Client: How does a binder grip a row of exposed strands where acidic and basic side chains sit among tyrosines, serines and open backbone groups? That is the problem on this bacterial DUF4376 domain-containing protein.

The target sequence is: MAATWKIVELERNSKAPNKDGVIVAHWRVEDTEVVGTGDSAVTHYGSSYGTCSWTPDSTKEDYVKYADLTEEIVIGWVKASESISADDIEASIAAQIADSKAPKITTGVPWS

The starting 93-residue minibinder is: GLSEEEQYELNRERYTEKVERRMRQFFAFRRYVGEDHEYLQNYAQQAEQFSRNFYEAKTLEDLNKSYRVFYFFMLDLRERMKDQPGLEYYMGR

Consultant: It has to match charges, cover rings and satisfy hydrogen bonds at once, here using its second and third helices. All structures and outcomes are computed, not measured. Each mutant is compared with the reference, meaning the best design so far.

Client: What does p.Val69Asn do in helix 3?

Consultant: It is predicted to bind far worse. Binder Val69 only grazes target His26, Tyr49 and Thr51, and the mutant has no reliably modelled complex. A polar amide may be costly to bury here, but such light contacts hardly explain so large a loss.

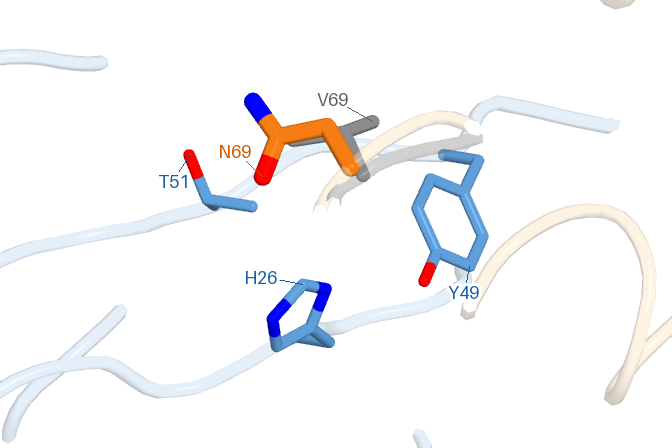
The p.Val69Asn site, with the old side chain gray, the new one orange, and target His26, Tyr49 and Thr51 blue. Dashes in these pictures mark polar contacts in a single prediction; the text follows the consensus of the predictions, so the two can differ.

Client: And p.Arg80Ser, further along that helix?

Consultant: Computed binding goes down sharply. Binder Arg80 forms a salt bridge with target Glu30 and lies against target Arg28, despite their like charges. The mutant cannot be placed with confidence; serine is probably too short to reach either partner.

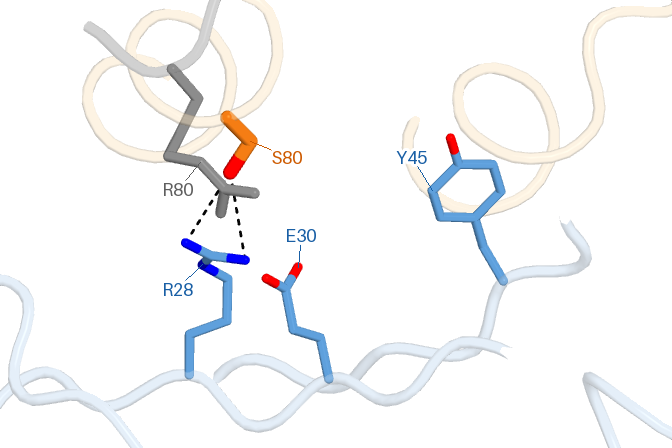
The p.Arg80Ser substitution beside target Arg28, Glu30 and Tyr45.

Client: What about a larger residue there, p.Arg80Tyr?

Consultant: It also comes out far behind in the prediction, with no dependable binding arrangement. Bulk alone seems insufficient: a rigid ring may be unable to bend toward target Glu30 as arginine does. The starting design remains the reference.

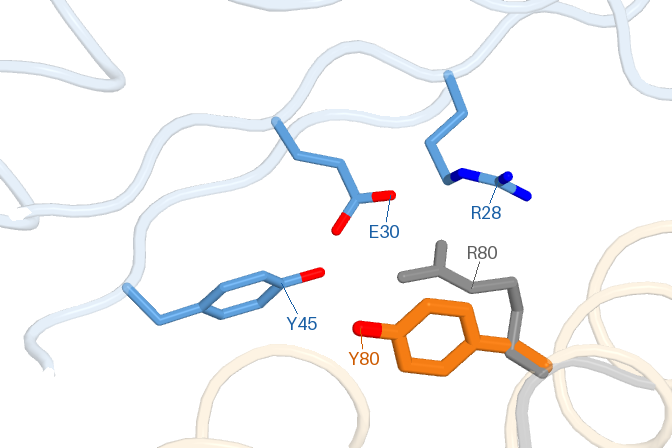
The p.Arg80Tyr mutant laid onto the earlier pose, with target Arg28, Glu30 and Tyr45.

Client: How does p.Tyr39Met fare in helix 2?

Consultant: It is predicted to bind far better and becomes the reference. Both side chains rest against target Tyr45, so the contacts alone do not explain the gain. Flexible methionine may fit that ring more comfortably than another tyrosine does.

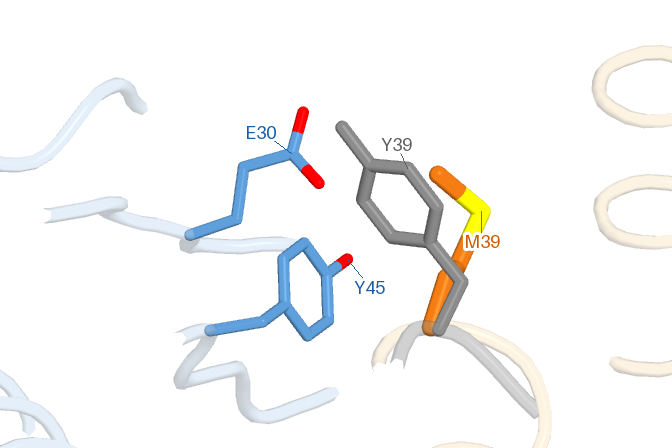
The p.Tyr39Met substitution near target Glu30 and Tyr45.

Client: What happens with p.Tyr43Gln, p.Gln46Leu and p.Asp76Glu together?

Consultant: Computed binding drops steeply. In the reference, binder Tyr43 leans on target Tyr45, Gln46 hydrogen-bonds to target Ser47 and the Tyr49 backbone, and Asp76 touches target Val8 while pairing with Arg28. The mutant gives no trustworthy complex. Leucine cannot make those hydrogen bonds, but the blame cannot be assigned to one substitution.

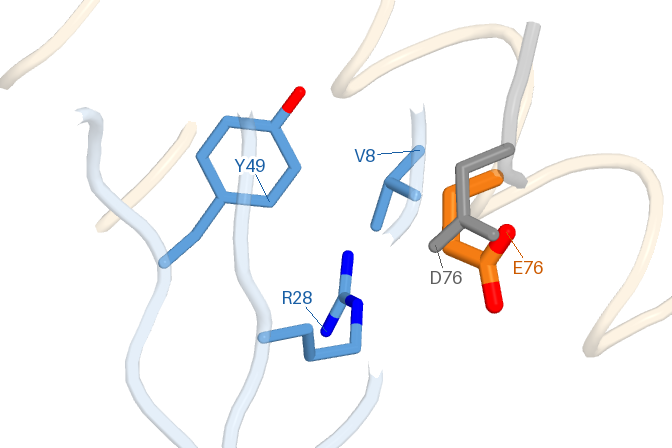
The p.Asp76Glu substitution with target Val8, Arg28 and Tyr49.

Client: And p.Arg93Gln, at the binder's C-terminus?

Consultant: The prediction is essentially level. Neither residue at this loop position keeps a lasting contact with the target, which fits the lack of effect. The reference keeps Arg93.

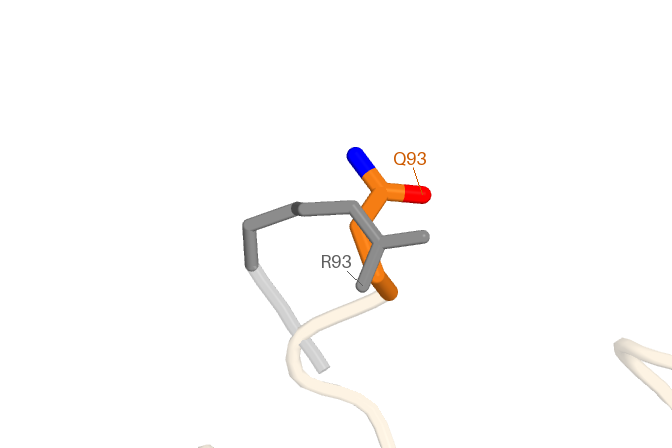
The p.Arg93Gln site, with the old binder laid onto the new pose and no target residue nearby.

Client: What does p.Gln46Ser do by itself?

Consultant: It is predicted to bind worse. From helix 2, glutamine hydrogen-bonds to target Ser47 and the backbone of Tyr49, whereas serine merely brushes Ser47. A polar group apparently needs enough length to reach the strand.

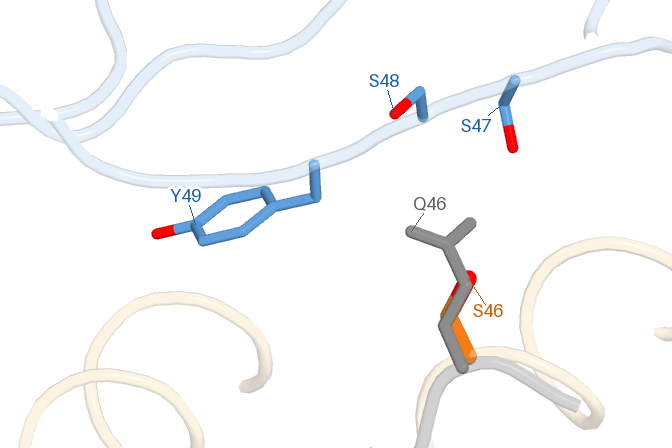
The p.Gln46Ser substitution facing target Ser47, Ser48 and Tyr49.

Client: How about p.Tyr43Arg, one turn away?

Consultant: Computed binding stays about the same, so the reference is unchanged. The binder gives up ring contact with target Tyr45 for a salt bridge to Glu30, while bringing positive charge near target Arg28. The gains and costs plausibly cancel.

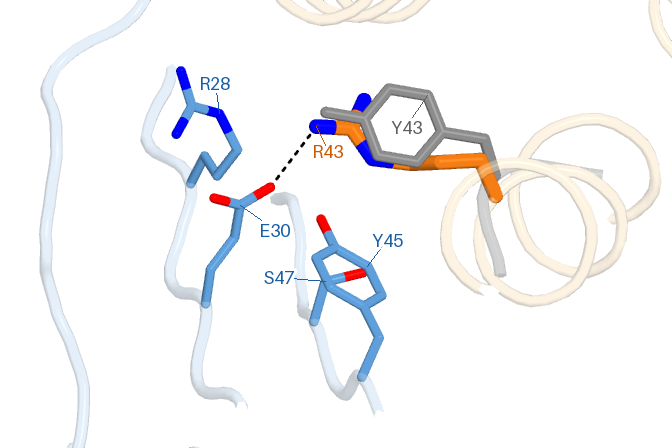
The p.Tyr43Arg substitution among target Arg28, Glu30, Tyr45 and Ser47.

Client: What comes of p.Leu75Lys in helix 3?

Consultant: This mutant comes out ahead in the prediction. Leucine has no persistent partner on the target, while lysine forms a salt bridge with target Glu9. That added charge pair is the likely benefit, and Lys75 joins Met39 in the reference.

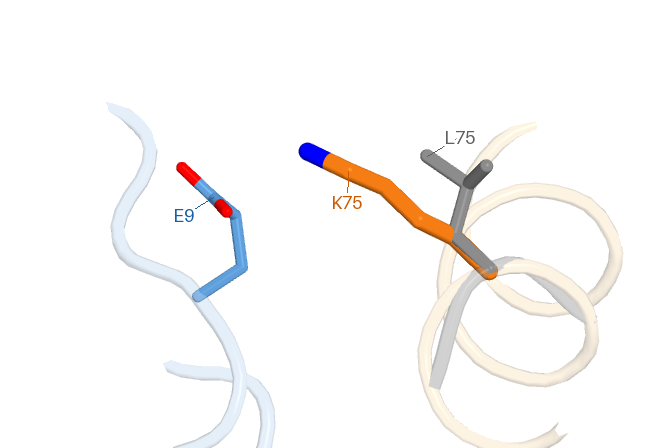
The p.Leu75Lys substitution next to target Glu9.

Client: And p.Arg80Gln on that background?

Consultant: Computed binding goes down. Glutamine still lies against target Arg28, but arginine's salt bridge to Glu30 and hydrogen bond to Tyr45 are gone. Here, losing them seems to outweigh any relief from repulsion, so the binder keeps Arg80.

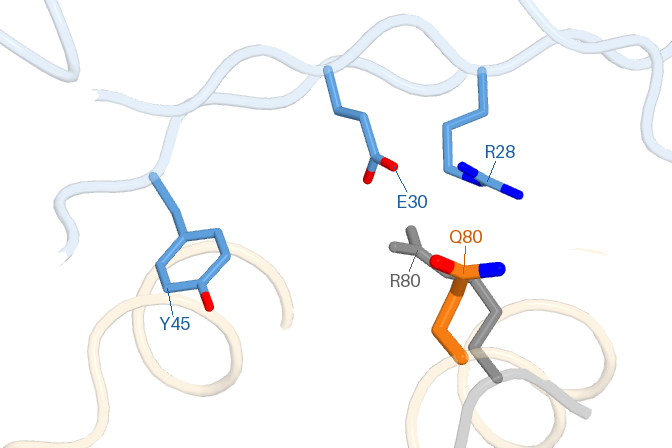
The p.Arg80Gln substitution beside target Arg28, Glu30 and Tyr45.

Client: What about combining p.Phe27Arg, p.Tyr43Arg and p.Val69Lys?

Consultant: The combination is predicted to bind far worse. Beforehand, binder Phe27 in helix 1 has no regular target contact, Tyr43 meets target Tyr45, and Val69 sits against target Tyr49. Afterwards, the binder's placement is uncertain. Since p.Tyr43Arg alone is neutral, I suspect lysine crowding the interface or arginine at 27 disturbing the binder's fold, though neither is isolated.

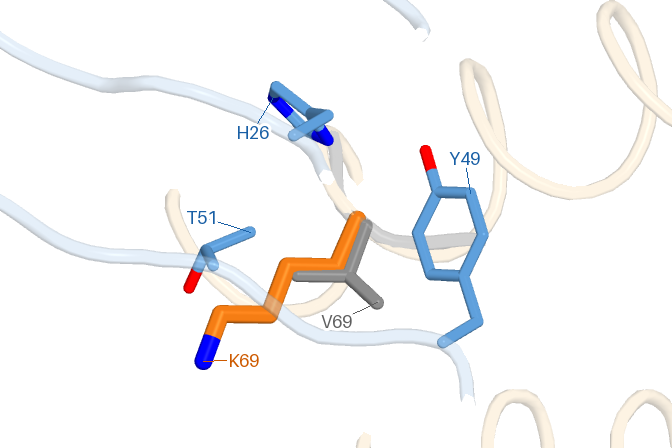
The p.Val69Lys site laid onto the earlier pose, with target His26, Tyr49 and Thr51.

Client: How do p.Met39Arg, p.Tyr43Arg and p.Arg80Gln do together?

Consultant: Computed binding goes up, and all three enter the reference. Binder Arg39 keeps methionine's contact with target Tyr45 and adds a salt bridge to Glu30. Gln80 stays against target Arg28 and hydrogen-bonds to Glu30, in place of arginine's salt bridge and bond to Tyr45. Arg43 leaves target Tyr45 and sits near Arg28, and binder Gln46 loses its bond to the target's Tyr49 backbone. Arg39 may take over the charge pairing, making glutamine affordable at 80, but the gain belongs to the set.

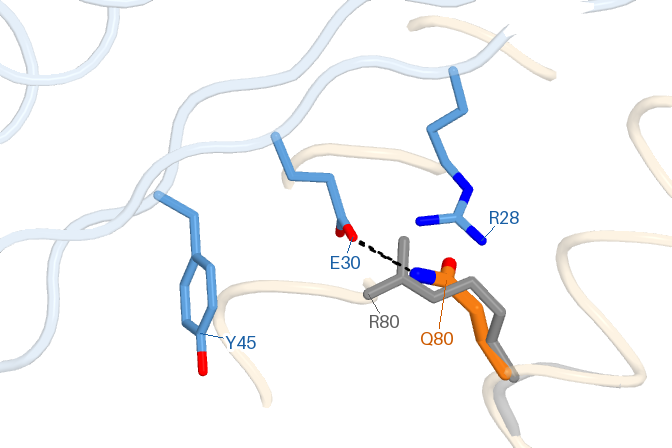
The p.Arg80Gln site in the triple mutant, with target Arg28, Glu30 and Tyr45.

Client: What of p.Glu38Gln, p.Asn42Thr and p.Gln46Phe, all in helix 2?

Consultant: That mutant falls behind in the prediction. Binder Gln38 retains contact with target Tyr45, adds a bond to its backbone and touches Ser100. Thr42 keeps the bond to target Ser47 but lacks asparagine's contacts with Tyr45 and Gln96. Phe46 rests on target Ser48 instead of bonding to Ser47. Binder Arg43 also trades its closeness to target Arg28 for a bridge to Glu30. The lost hydrogen bonds may outweigh these gains.

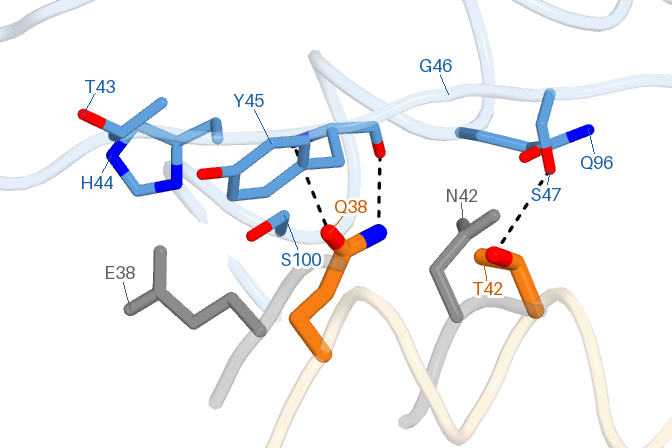
The p.Glu38Gln and p.Asn42Thr substitutions near target Tyr45, Ser47, Gln96 and Ser100.

Client: What if p.Gln80Arg restores the original residue?

Consultant: It is predicted to bind worse, so Gln80 stays. Arginine swaps the hydrogen bond to target Glu30 for a salt bridge but puts like charge beside Arg28 again. Binder Arg43 also pairs with Glu30, while Asn42 and Gln46 lose bonds to target Ser47 and settle against Gln96 and Ser48, respectively. With arginines already at 39 and 43, another probably overloads this patch, which would explain why the preference at 80 reverses.

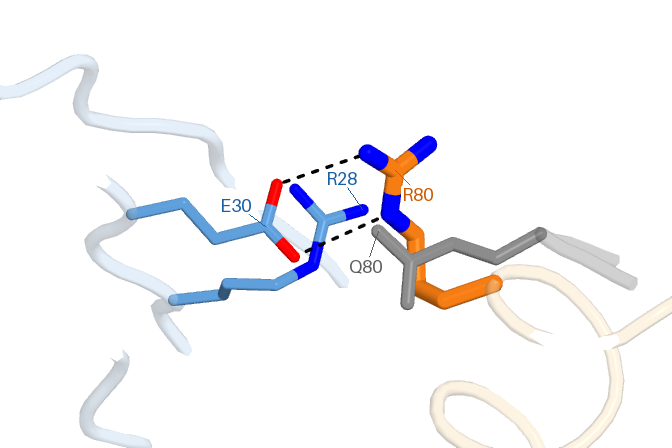
The p.Gln80Arg substitution with target Arg28 and Glu30.

Client: How does p.Gln46Thr compare?

Consultant: It comes out behind in the prediction. Glutamine bonds to both the side chain and backbone of target Ser47, while threonine holds no stable contact. Binder Arg39 and Asn42 also slip off target Tyr45, although Arg43 gains bonds to Tyr45 and Glu30. As with serine, short reach is the likely problem.

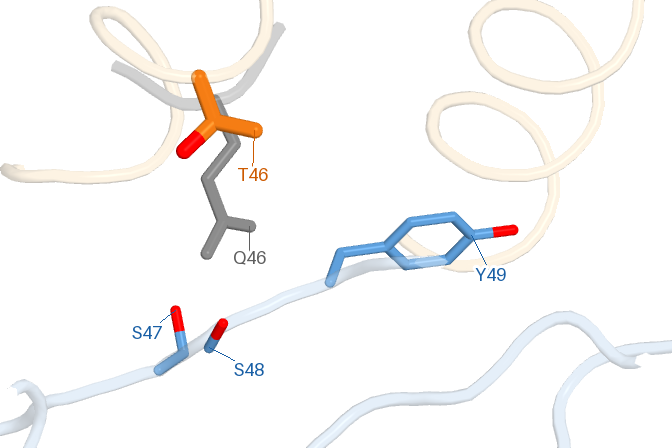
The p.Gln46Thr substitution opposite target Ser47, Ser48 and Tyr49.

Client: And p.Glu38Gln with p.Gln46Glu and p.Val69Glu?

Consultant: Computed binding goes down a long way. Binder residue 38 still touches target Tyr45, and Glu46 bonds to Ser47, with its backbone partner shifting to Ser48. Glu69 hydrogen-bonds to target Thr51, which valine only skims, and binder Asn42 loses its bond to Ser47. These modest changes do not account for the drop; partly burying new carboxylates may cost more than their bonds repay.

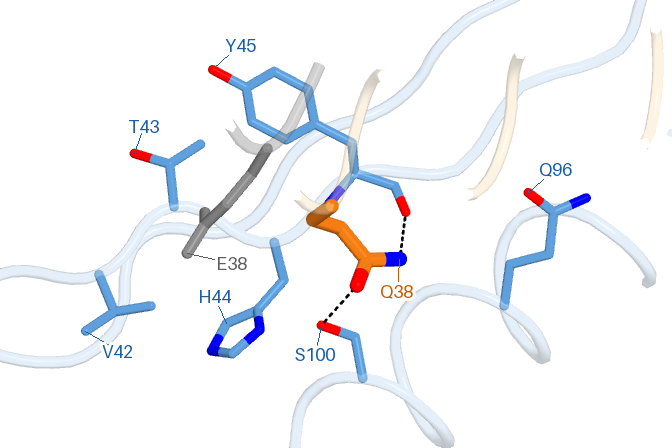
The p.Glu38Gln substitution near target Thr43, His44, Tyr45, Gln96 and Ser100.

Client: Which design is best overall?

Consultant: The one carrying p.Tyr39Arg, p.Tyr43Arg, p.Leu75Lys and p.Arg80Gln. It is predicted to bind far better than the start, with a confidently modelled interface.

Its sequence is: GLSEEEQYELNRERYTEKVERRMRQFFAFRRYVGEDHERLQNRAQQAEQFSRNFYEAKTLEDLNKSYRVFYFFMKDLREQMKDQPGLEYYMGR

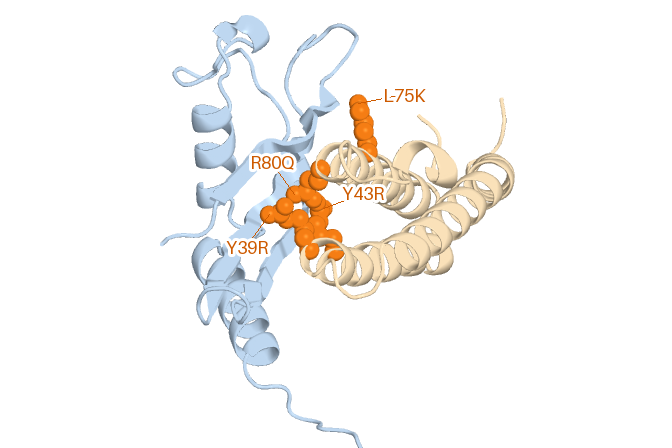
The whole final complex, with the target pale blue, the binder pale orange and side chains that differ from the start as orange spheres.

Client: So what does this target want from a binder?

Consultant: On helix 2, the predictions favor a long, flexible residue at 39 against target Tyr45, either methionine or an arginine that also reaches Glu30. They favor glutamine at 46 bonding to target Ser47, alongside Asn42, which bonds to Ser47 and Gln96. Binder Phe50 and Phe73 cover target Tyr49, Phe72 lies over Glu9 and His26, and Arg68 and Asp76 pair with Glu11 and Arg28, though none of these is varied alone. Lysine is favored at 75, even if its bridge to target Glu9 is not among the final contacts.

Around target Arg28 and Glu30, the predictions favor balanced charge. Binder position 80 does best with a long polar side chain: arginine when it alone pairs with Glu30, glutamine once 39 and 43 are arginines. They disfavor serine or tyrosine at 80, short side chains at 46, and arginines at 39, 43 and 80 together. Position 69 is best left as small, nonpolar valine, since every mutant with a polar or charged residue there comes out far behind in the prediction.